Antibody Fv design against a DUF3052 family protein

Target, a DUF3052 family protein from Actinomycetes: MVAFHREYARLAGEAAGLVEDLADHAALWIAWPRRAAGHVSDITENGLREVFLPLGVVDVKVAALGEDWSGLKFVRRKENRTENRKENRTENQKEKRRS

Starting Fv, numbered sequentially along each chain: VH: QVQLVQSGAEVKKPGASVKVSCKASGYTFTKYIINWVRQAPGQGLEWMGWIIPSLGITNYAQKVQGRVTMTADTSTSTAYMDLRSLRSDDTAVYYCARGPWLYPDEDFDVWGQGTTVTVSS VL: DIVMTQTPLSLSVTPGQPASISCKSSQSLLQGAGDNDLYWYLQKPGQPPQLLIYKASNRASGVPDRFSGSGSGTDFTLKISRVEAEDVGIYYCMQSLQEPNTFGQGTKVEIK

Co-folded model of the target and the binder:
Amino acid sequence: MVAFHREYARLAGEAAGLVEDLADHAALWIAWPRRAAGHVSDITENGLREVFLPLGVVDVKVAALGEDWSGLKFVRRKENRTENRKENRTENQKEKRRS
Amino acid sequence: QVQLVQSGAEVKKPGASVKVSCKASGYTFTKYIINWVRQAPGQGLEWMGWIIPSLGITNYAQKVQGRVTMTADTSTSTAYMDLRSLRSDDTAVYYCARGPWLYPDEDFDVWGQGTTVTVSS
Amino acid sequence: DIVMTQTPLSLSVTPGQPASISCKSSQSLLQGAGDNDLYWYLQKPGQPPQLLIYKASNRASGVPDRFSGSGSGTDFTLKISRVEAEDVGIYYCMQSLQEPNTFGQGTKVEIK
């Protein structure tokens, strides 16, 4: 899965959907305008981490995606893959019902 | 079966260009990257760059920046590496190798058989 | 660039004996997911490299269990518990954490 974004607010609003649609062993690449090429954007590498790490993914690689884009590769944490995520949701649902 | 099959050996003069092909089969070509790696006679392995075939996006090693063009034809599942302004120190075996893009994270898990390029006057 | 240093550069081993190859990186190869982006390849004579070990310790499909990888951070080891004639070739470590991807110098393994 590859998503190209120029604006932090739109990215932040779409992030949960991107992670939900991500297959357990697939990579999610987020591309943003490359500062080394002279582009301006309110998206930063650390800003991407702030948005995506709470969603159960982790960054594993930074790369230039051609001349105009920077890319950050996210993968689902092993404990948050679809089978474990369903178990975690089920456990959370059980905890809410019990409490 | 997953395979990368490369074009045949080439003999070139200094200043010429060479274009090596790498045909993929047995997997979804657009969901992996293609790396290019070379090995001079009696030497180790040197990464040259990669291409993301689905997007046409490339990243080149500094040593070959400006002399190399990597392309891909998704309709034939074939990647190409074009090296220009050849020098004698470009004499090497050139390999393509599959890398992770949208699928599992085993890097360089499948290699082409190699293409020998000899640059001599 | 991350420098990969292999030792020894050459091994001569009696068949059936163990072998050990060290690979040291100039920077930690530990990624955010807790894996090390360290790979081992064998290049048999006249052949392309083949993947032996991915992410420091995982055997690739079809690789015999006499091959094992270990280590974390900057220090990694490939072990062959009992060297066989088919294990002859040059062994390379490679890092995939940062571009350019870089390889160790290689360790040539020969049979006595």

All structures and outcomes here were computed predictions, not laboratory measurements.

Trial 1. Heavy-chain W101V replaced a CDR-H3 tryptophan that lay against target V2 and W29. Predicted affinity was lower. The variant could not be placed reliably, perhaps because valine was too short to cover this hydrophobic patch.

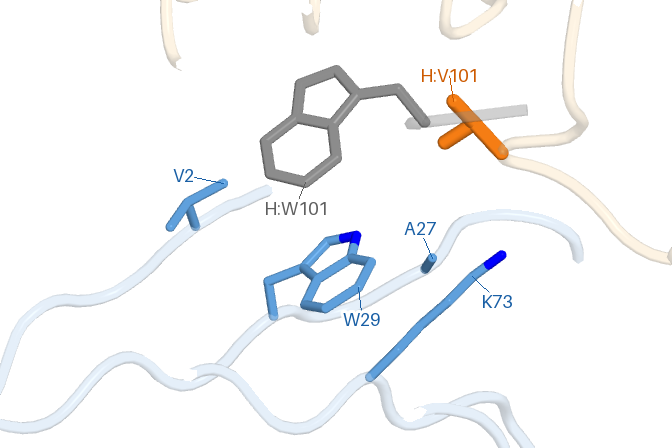
Heavy-chain W101V beside target V2, A27, W29 and K73, with the old side chain gray, the new one orange and target residues blue. Dashes in these pictures mark polar contacts in a single prediction; the text counts only contacts that most of the models share.

Trial 2. Light-chain G32E put an acid in CDR-L1, where glycine had grazed target V58 and D59. The design ranked far lower. No clear binding mode emerged, and repulsion from target D59 was a plausible cause.

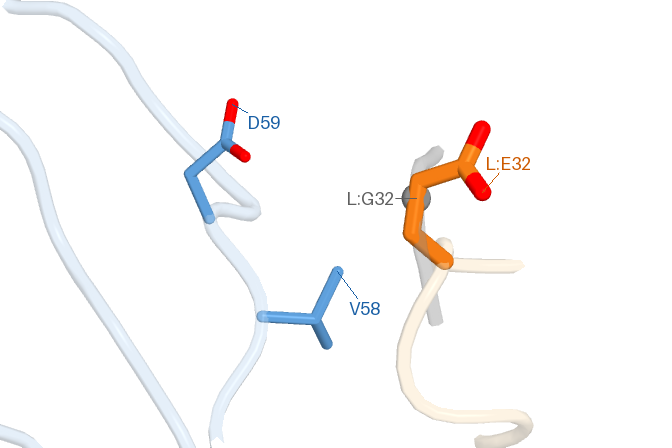
Light-chain G32E beside target V58 and D59.

Trial 3. Heavy-chain I57P (CDR-H2) and W101Y came with light-chain G32L. The isoleucine had rested on target L65, the tryptophan on V2 and W29, and the glycine lightly on V58 and D59. Predicted affinity was about the same, and the edits were not kept. In a shifted pose, proline formed a backbone hydrogen bond with target G66, tyrosine covered V2 and W29, and leucine met V58. New packing also reached target F4, A26 and A63. Another aromatic ring seemed acceptable at heavy-chain 101, though gains and losses could have cancelled.

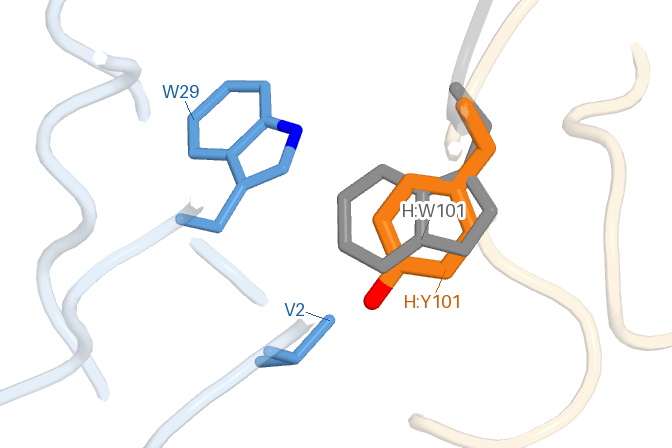
Heavy-chain W101Y beside target V2 and W29.

Trial 4. Light-chain D37P changed a CDR-L1 residue in marginal contact with target V60. Predicted affinity was much lower. The pose became uncertain, possibly because proline's rigid backbone distorted the loop.

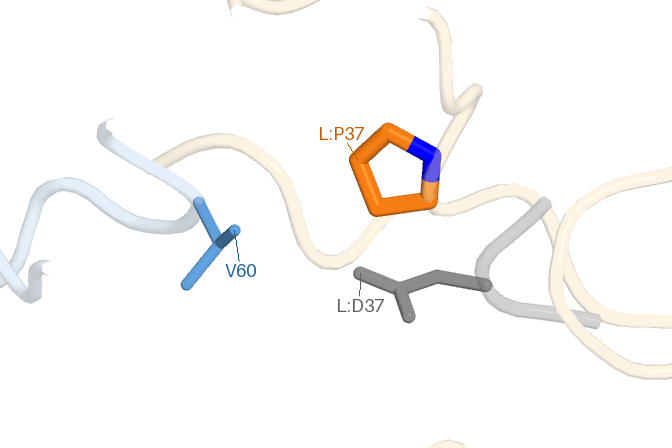
Light-chain D37P beside target V60.

Trial 5. Heavy-chain L102I altered the CDR-H3 leucine resting on target M1. It ranked lower, with no dependable pose. Isoleucine is equally large but branches nearer the backbone, so shape probably mattered here.

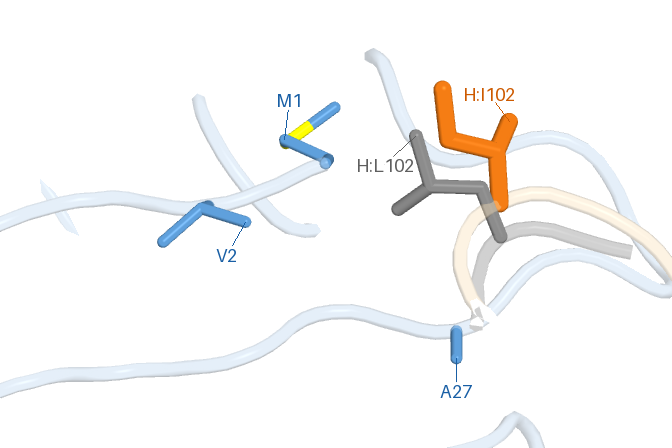
Heavy-chain L102I beside target M1, V2 and A27.

Trial 6. Heavy-chain W101I exchanged the rings covering target V2 and W29 for a branched aliphatic side chain. The result was far lower predicted affinity. As with valine, no convincing complex formed, suggesting that hydrophobicity alone was insufficient.

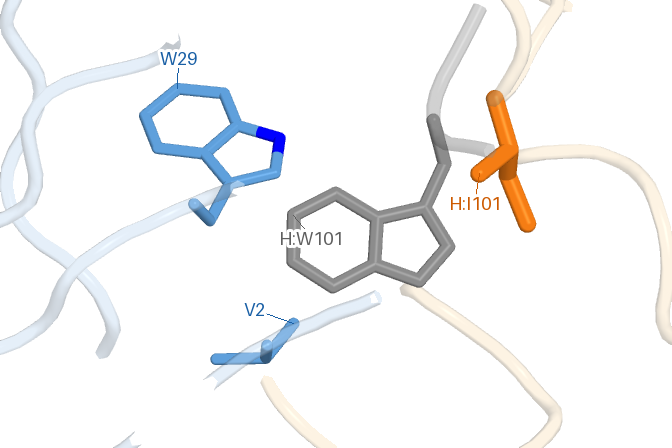
Heavy-chain W101I beside target V2 and W29.

Trial 7. Light-chain A33F enlarged a CDR-L1 alanine that brushed target V58, V60 and V75. This variant ranked much lower. Its placement was unresolved; despite the hydrophobic neighbors, there may have been no room for a ring.

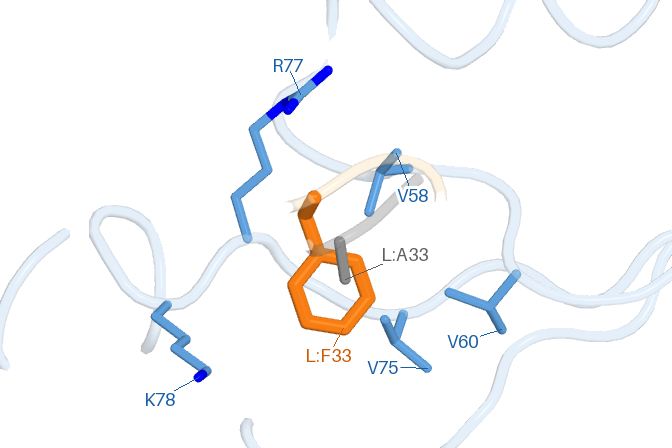
Light-chain A33F, laid onto the earlier design's pose, beside target V58, V60, V75, R77 and K78.

Trial 8. Heavy-chain W101F substituted a smaller aromatic for the tryptophan on target V2 and W29. Predicted affinity was higher, making this the best design so far. Phenylalanine retained both contacts, and its backbone hydrogen-bonded to target W29, while heavy-chain N59 gained a hydrogen bond to the backbone of target A64. The compact ring likely preserved flat packing while letting the loop settle better.

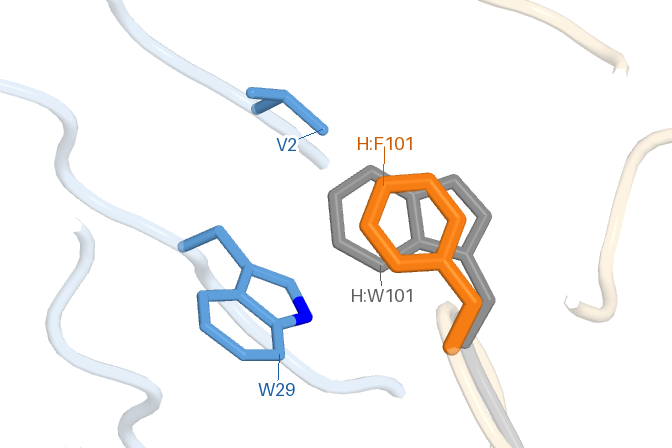
Heavy-chain W101F beside target V2 and W29.

Trial 9. Light-chain Q31M replaced the CDR-L1 glutamine lying against target V60. It ranked far below the best design so far. No trustworthy pose remained to explain why, though this position may favor a polar group.

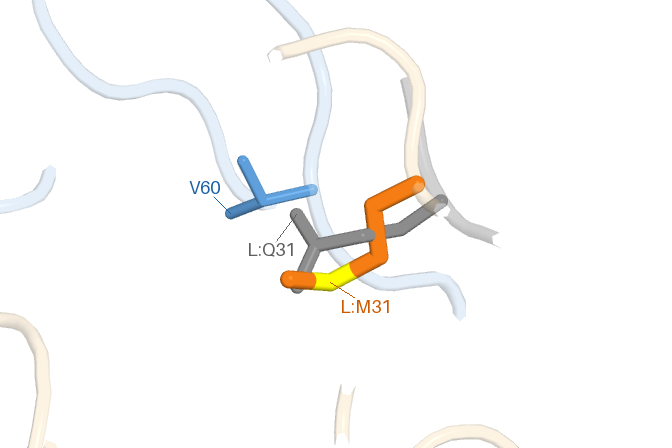
Light-chain Q31M beside target V60.

Trial 10. Heavy-chain N59M (CDR-H2), P100Y and F101I (both CDR-H3) were combined. The asparagine had hydrogen-bonded to target A64, the proline had skimmed K73, and the phenylalanine had covered V2 and W29. Predicted affinity was much lower, and the contacts could not be assigned. Losing the ring was a plausible cause given trial 6, but no edit was isolated.

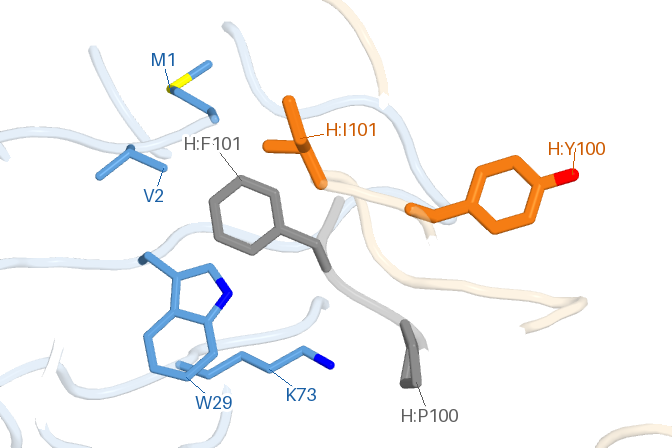
Heavy-chain F101I and P100Y beside target M1, V2, W29 and K73.

Trial 11. Heavy-chain D109G removed a CDR-H3 acid that had no consistent contact with the target. The design ranked higher and was carried forward. Glycine made no lasting contact either, and the hydrogen bond from heavy-chain N59 to target A64 disappeared, so the contacts did not explain the gain.

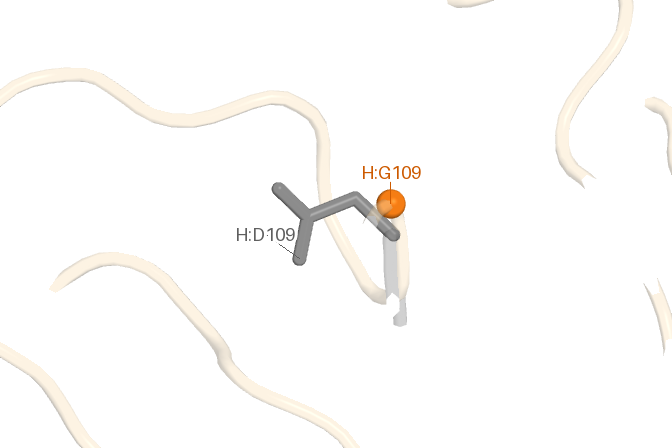
Heavy-chain D109G, with no target residue near enough to draw.

Trial 12. Heavy-chain P104I (CDR-H3) accompanied light-chain Q31D and L97F (CDR-L3). The proline had leaned on target H25 and the glutamine on V60, while the leucine had grazed V60 and K61. Predicted affinity was higher, and all three edits were kept. Isoleucine packed against target H25 and V75 and made a backbone hydrogen bond with H25, aspartate stayed on V60, and phenylalanine only brushed K61. The backbones of light-chain G32 and target D59 also bonded. Replacing proline frees a backbone NH, which may have helped, although the credit belonged to the set.

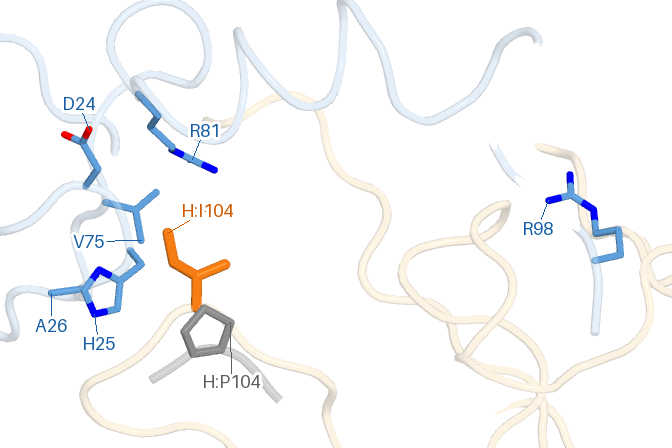
Heavy-chain P104I beside target D24, H25, A26, V75, R81 and R98.

Trial 13. Heavy-chain F101G removed the side chain covering target V2 and W29. The design ranked far lower. Glycine held no stable contact, heavy-chain L102 left target M1, and light-chain G32 lost its bond to target D59. New CDR-H2 packing against target V2 and F4 apparently could not replace the aromatic anchor.

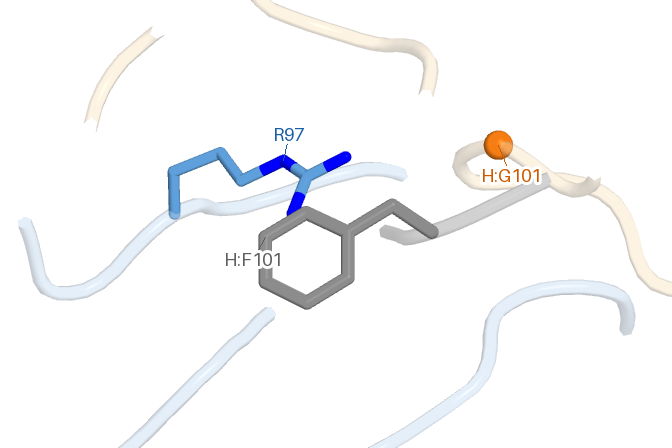
Heavy-chain F101G, with the old binder laid onto the new pose and target R97 drawn.

Trial 14. Heavy-chain I57Y enlarged the residue resting on target L65. Predicted affinity was essentially unchanged, so the best design so far stood. Tyrosine reached target F4, L65 and G66, and light-chain E99 formed a salt bridge with target K61, but heavy-chain W50 came off target L65. These changes may have offset one another.

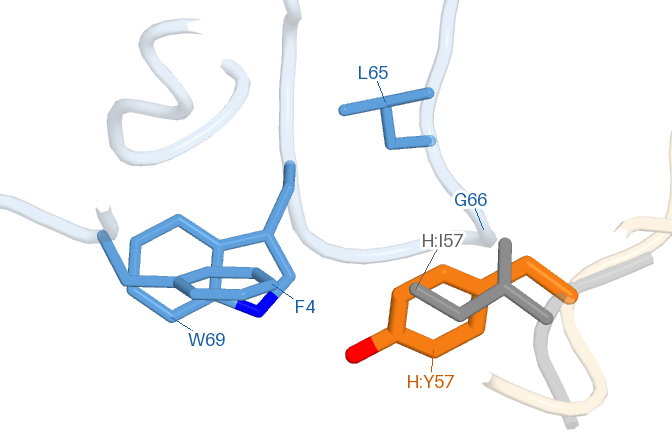
Heavy-chain I57Y beside target F4, L65, G66 and W69.

Trial 15. Heavy-chain W50T and I52L, both in CDR-H2, came with light-chain D31I. The tryptophan had pressed on target L65, the isoleucine had just reached it, and the aspartate had contacted target V60. The combination ranked much lower. Neither new heavy-chain residue engaged the target consistently, while light-chain I31 still met target V60. Reduced packing on target L65 or lost polarity at light-chain 31 could have been responsible.

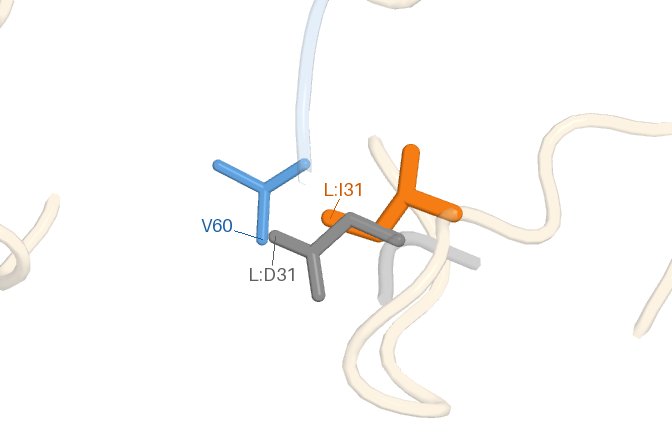
Light-chain D31I beside target V60.

The best design overall came from trial 12 and ranked far higher than the start. It carried heavy-chain W101F, P104I and D109G with light-chain Q31D and L97F.

Final sequence: VH: QVQLVQSGAEVKKPGASVKVSCKASGYTFTKYIINWVRQAPGQGLEWMGWIIPSLGITNYAQKVQGRVTMTADTSTSTAYMDLRSLRSDDTAVYYCARGPFLYIDEDFGVWGQGTTVTVSS VL: DIVMTQTPLSLSVTPGQPASISCKSSQSLLDGAGDNDLYWYLQKPGQPPQLLIYKASNRASGVPDRFSGSGSGTDFTLKISRVEAEDVGIYYCMQSFQEPNTFGQGTKVEIK

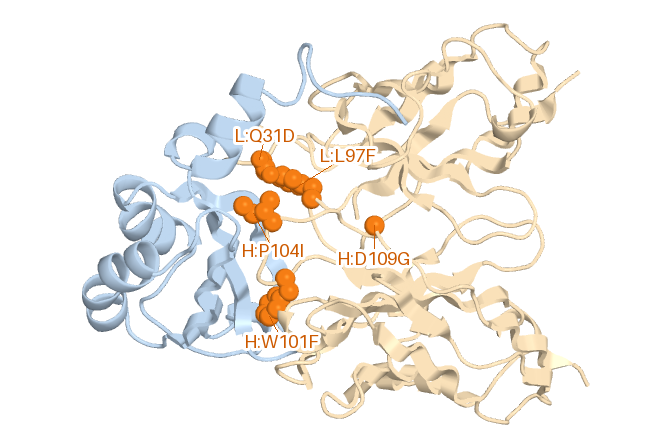
The final complex, with the target pale blue, the binder pale orange and side chains differing from the start as orange spheres.

Against this target, the predictions favored a hydrophobic CDR-H3: an aromatic, preferably phenylalanine, at heavy-chain 101 on target V2 and W29, and leucine at heavy-chain 102 on target M1. In the confidently modelled final interface, heavy-chain I104 covered target H25 and V75, and the loop's backbone hydrogen-bonded to target H25, A27 and W29. Heavy-chain W50 and I57 supplied hydrophobic bulk against target L65, while heavy-chain N59 bonded to the target backbone at A64 and G66.

On the light chain, the predictions leaned toward a polar residue at 31, against target V60, and a small one at 33. Light-chain G32 and S96 made backbone hydrogen bonds to target D59 and K61, respectively, and light-chain D35 formed a salt bridge with target K78. Away from the contacts, glycine was preferred to aspartate at heavy-chain 109. The predictions disfavored losing the ring at heavy-chain 101, isoleucine at heavy-chain 102 and, in light-chain CDR-L1, methionine at 31, glutamate at 32, a bulky ring at 33 or proline at 37.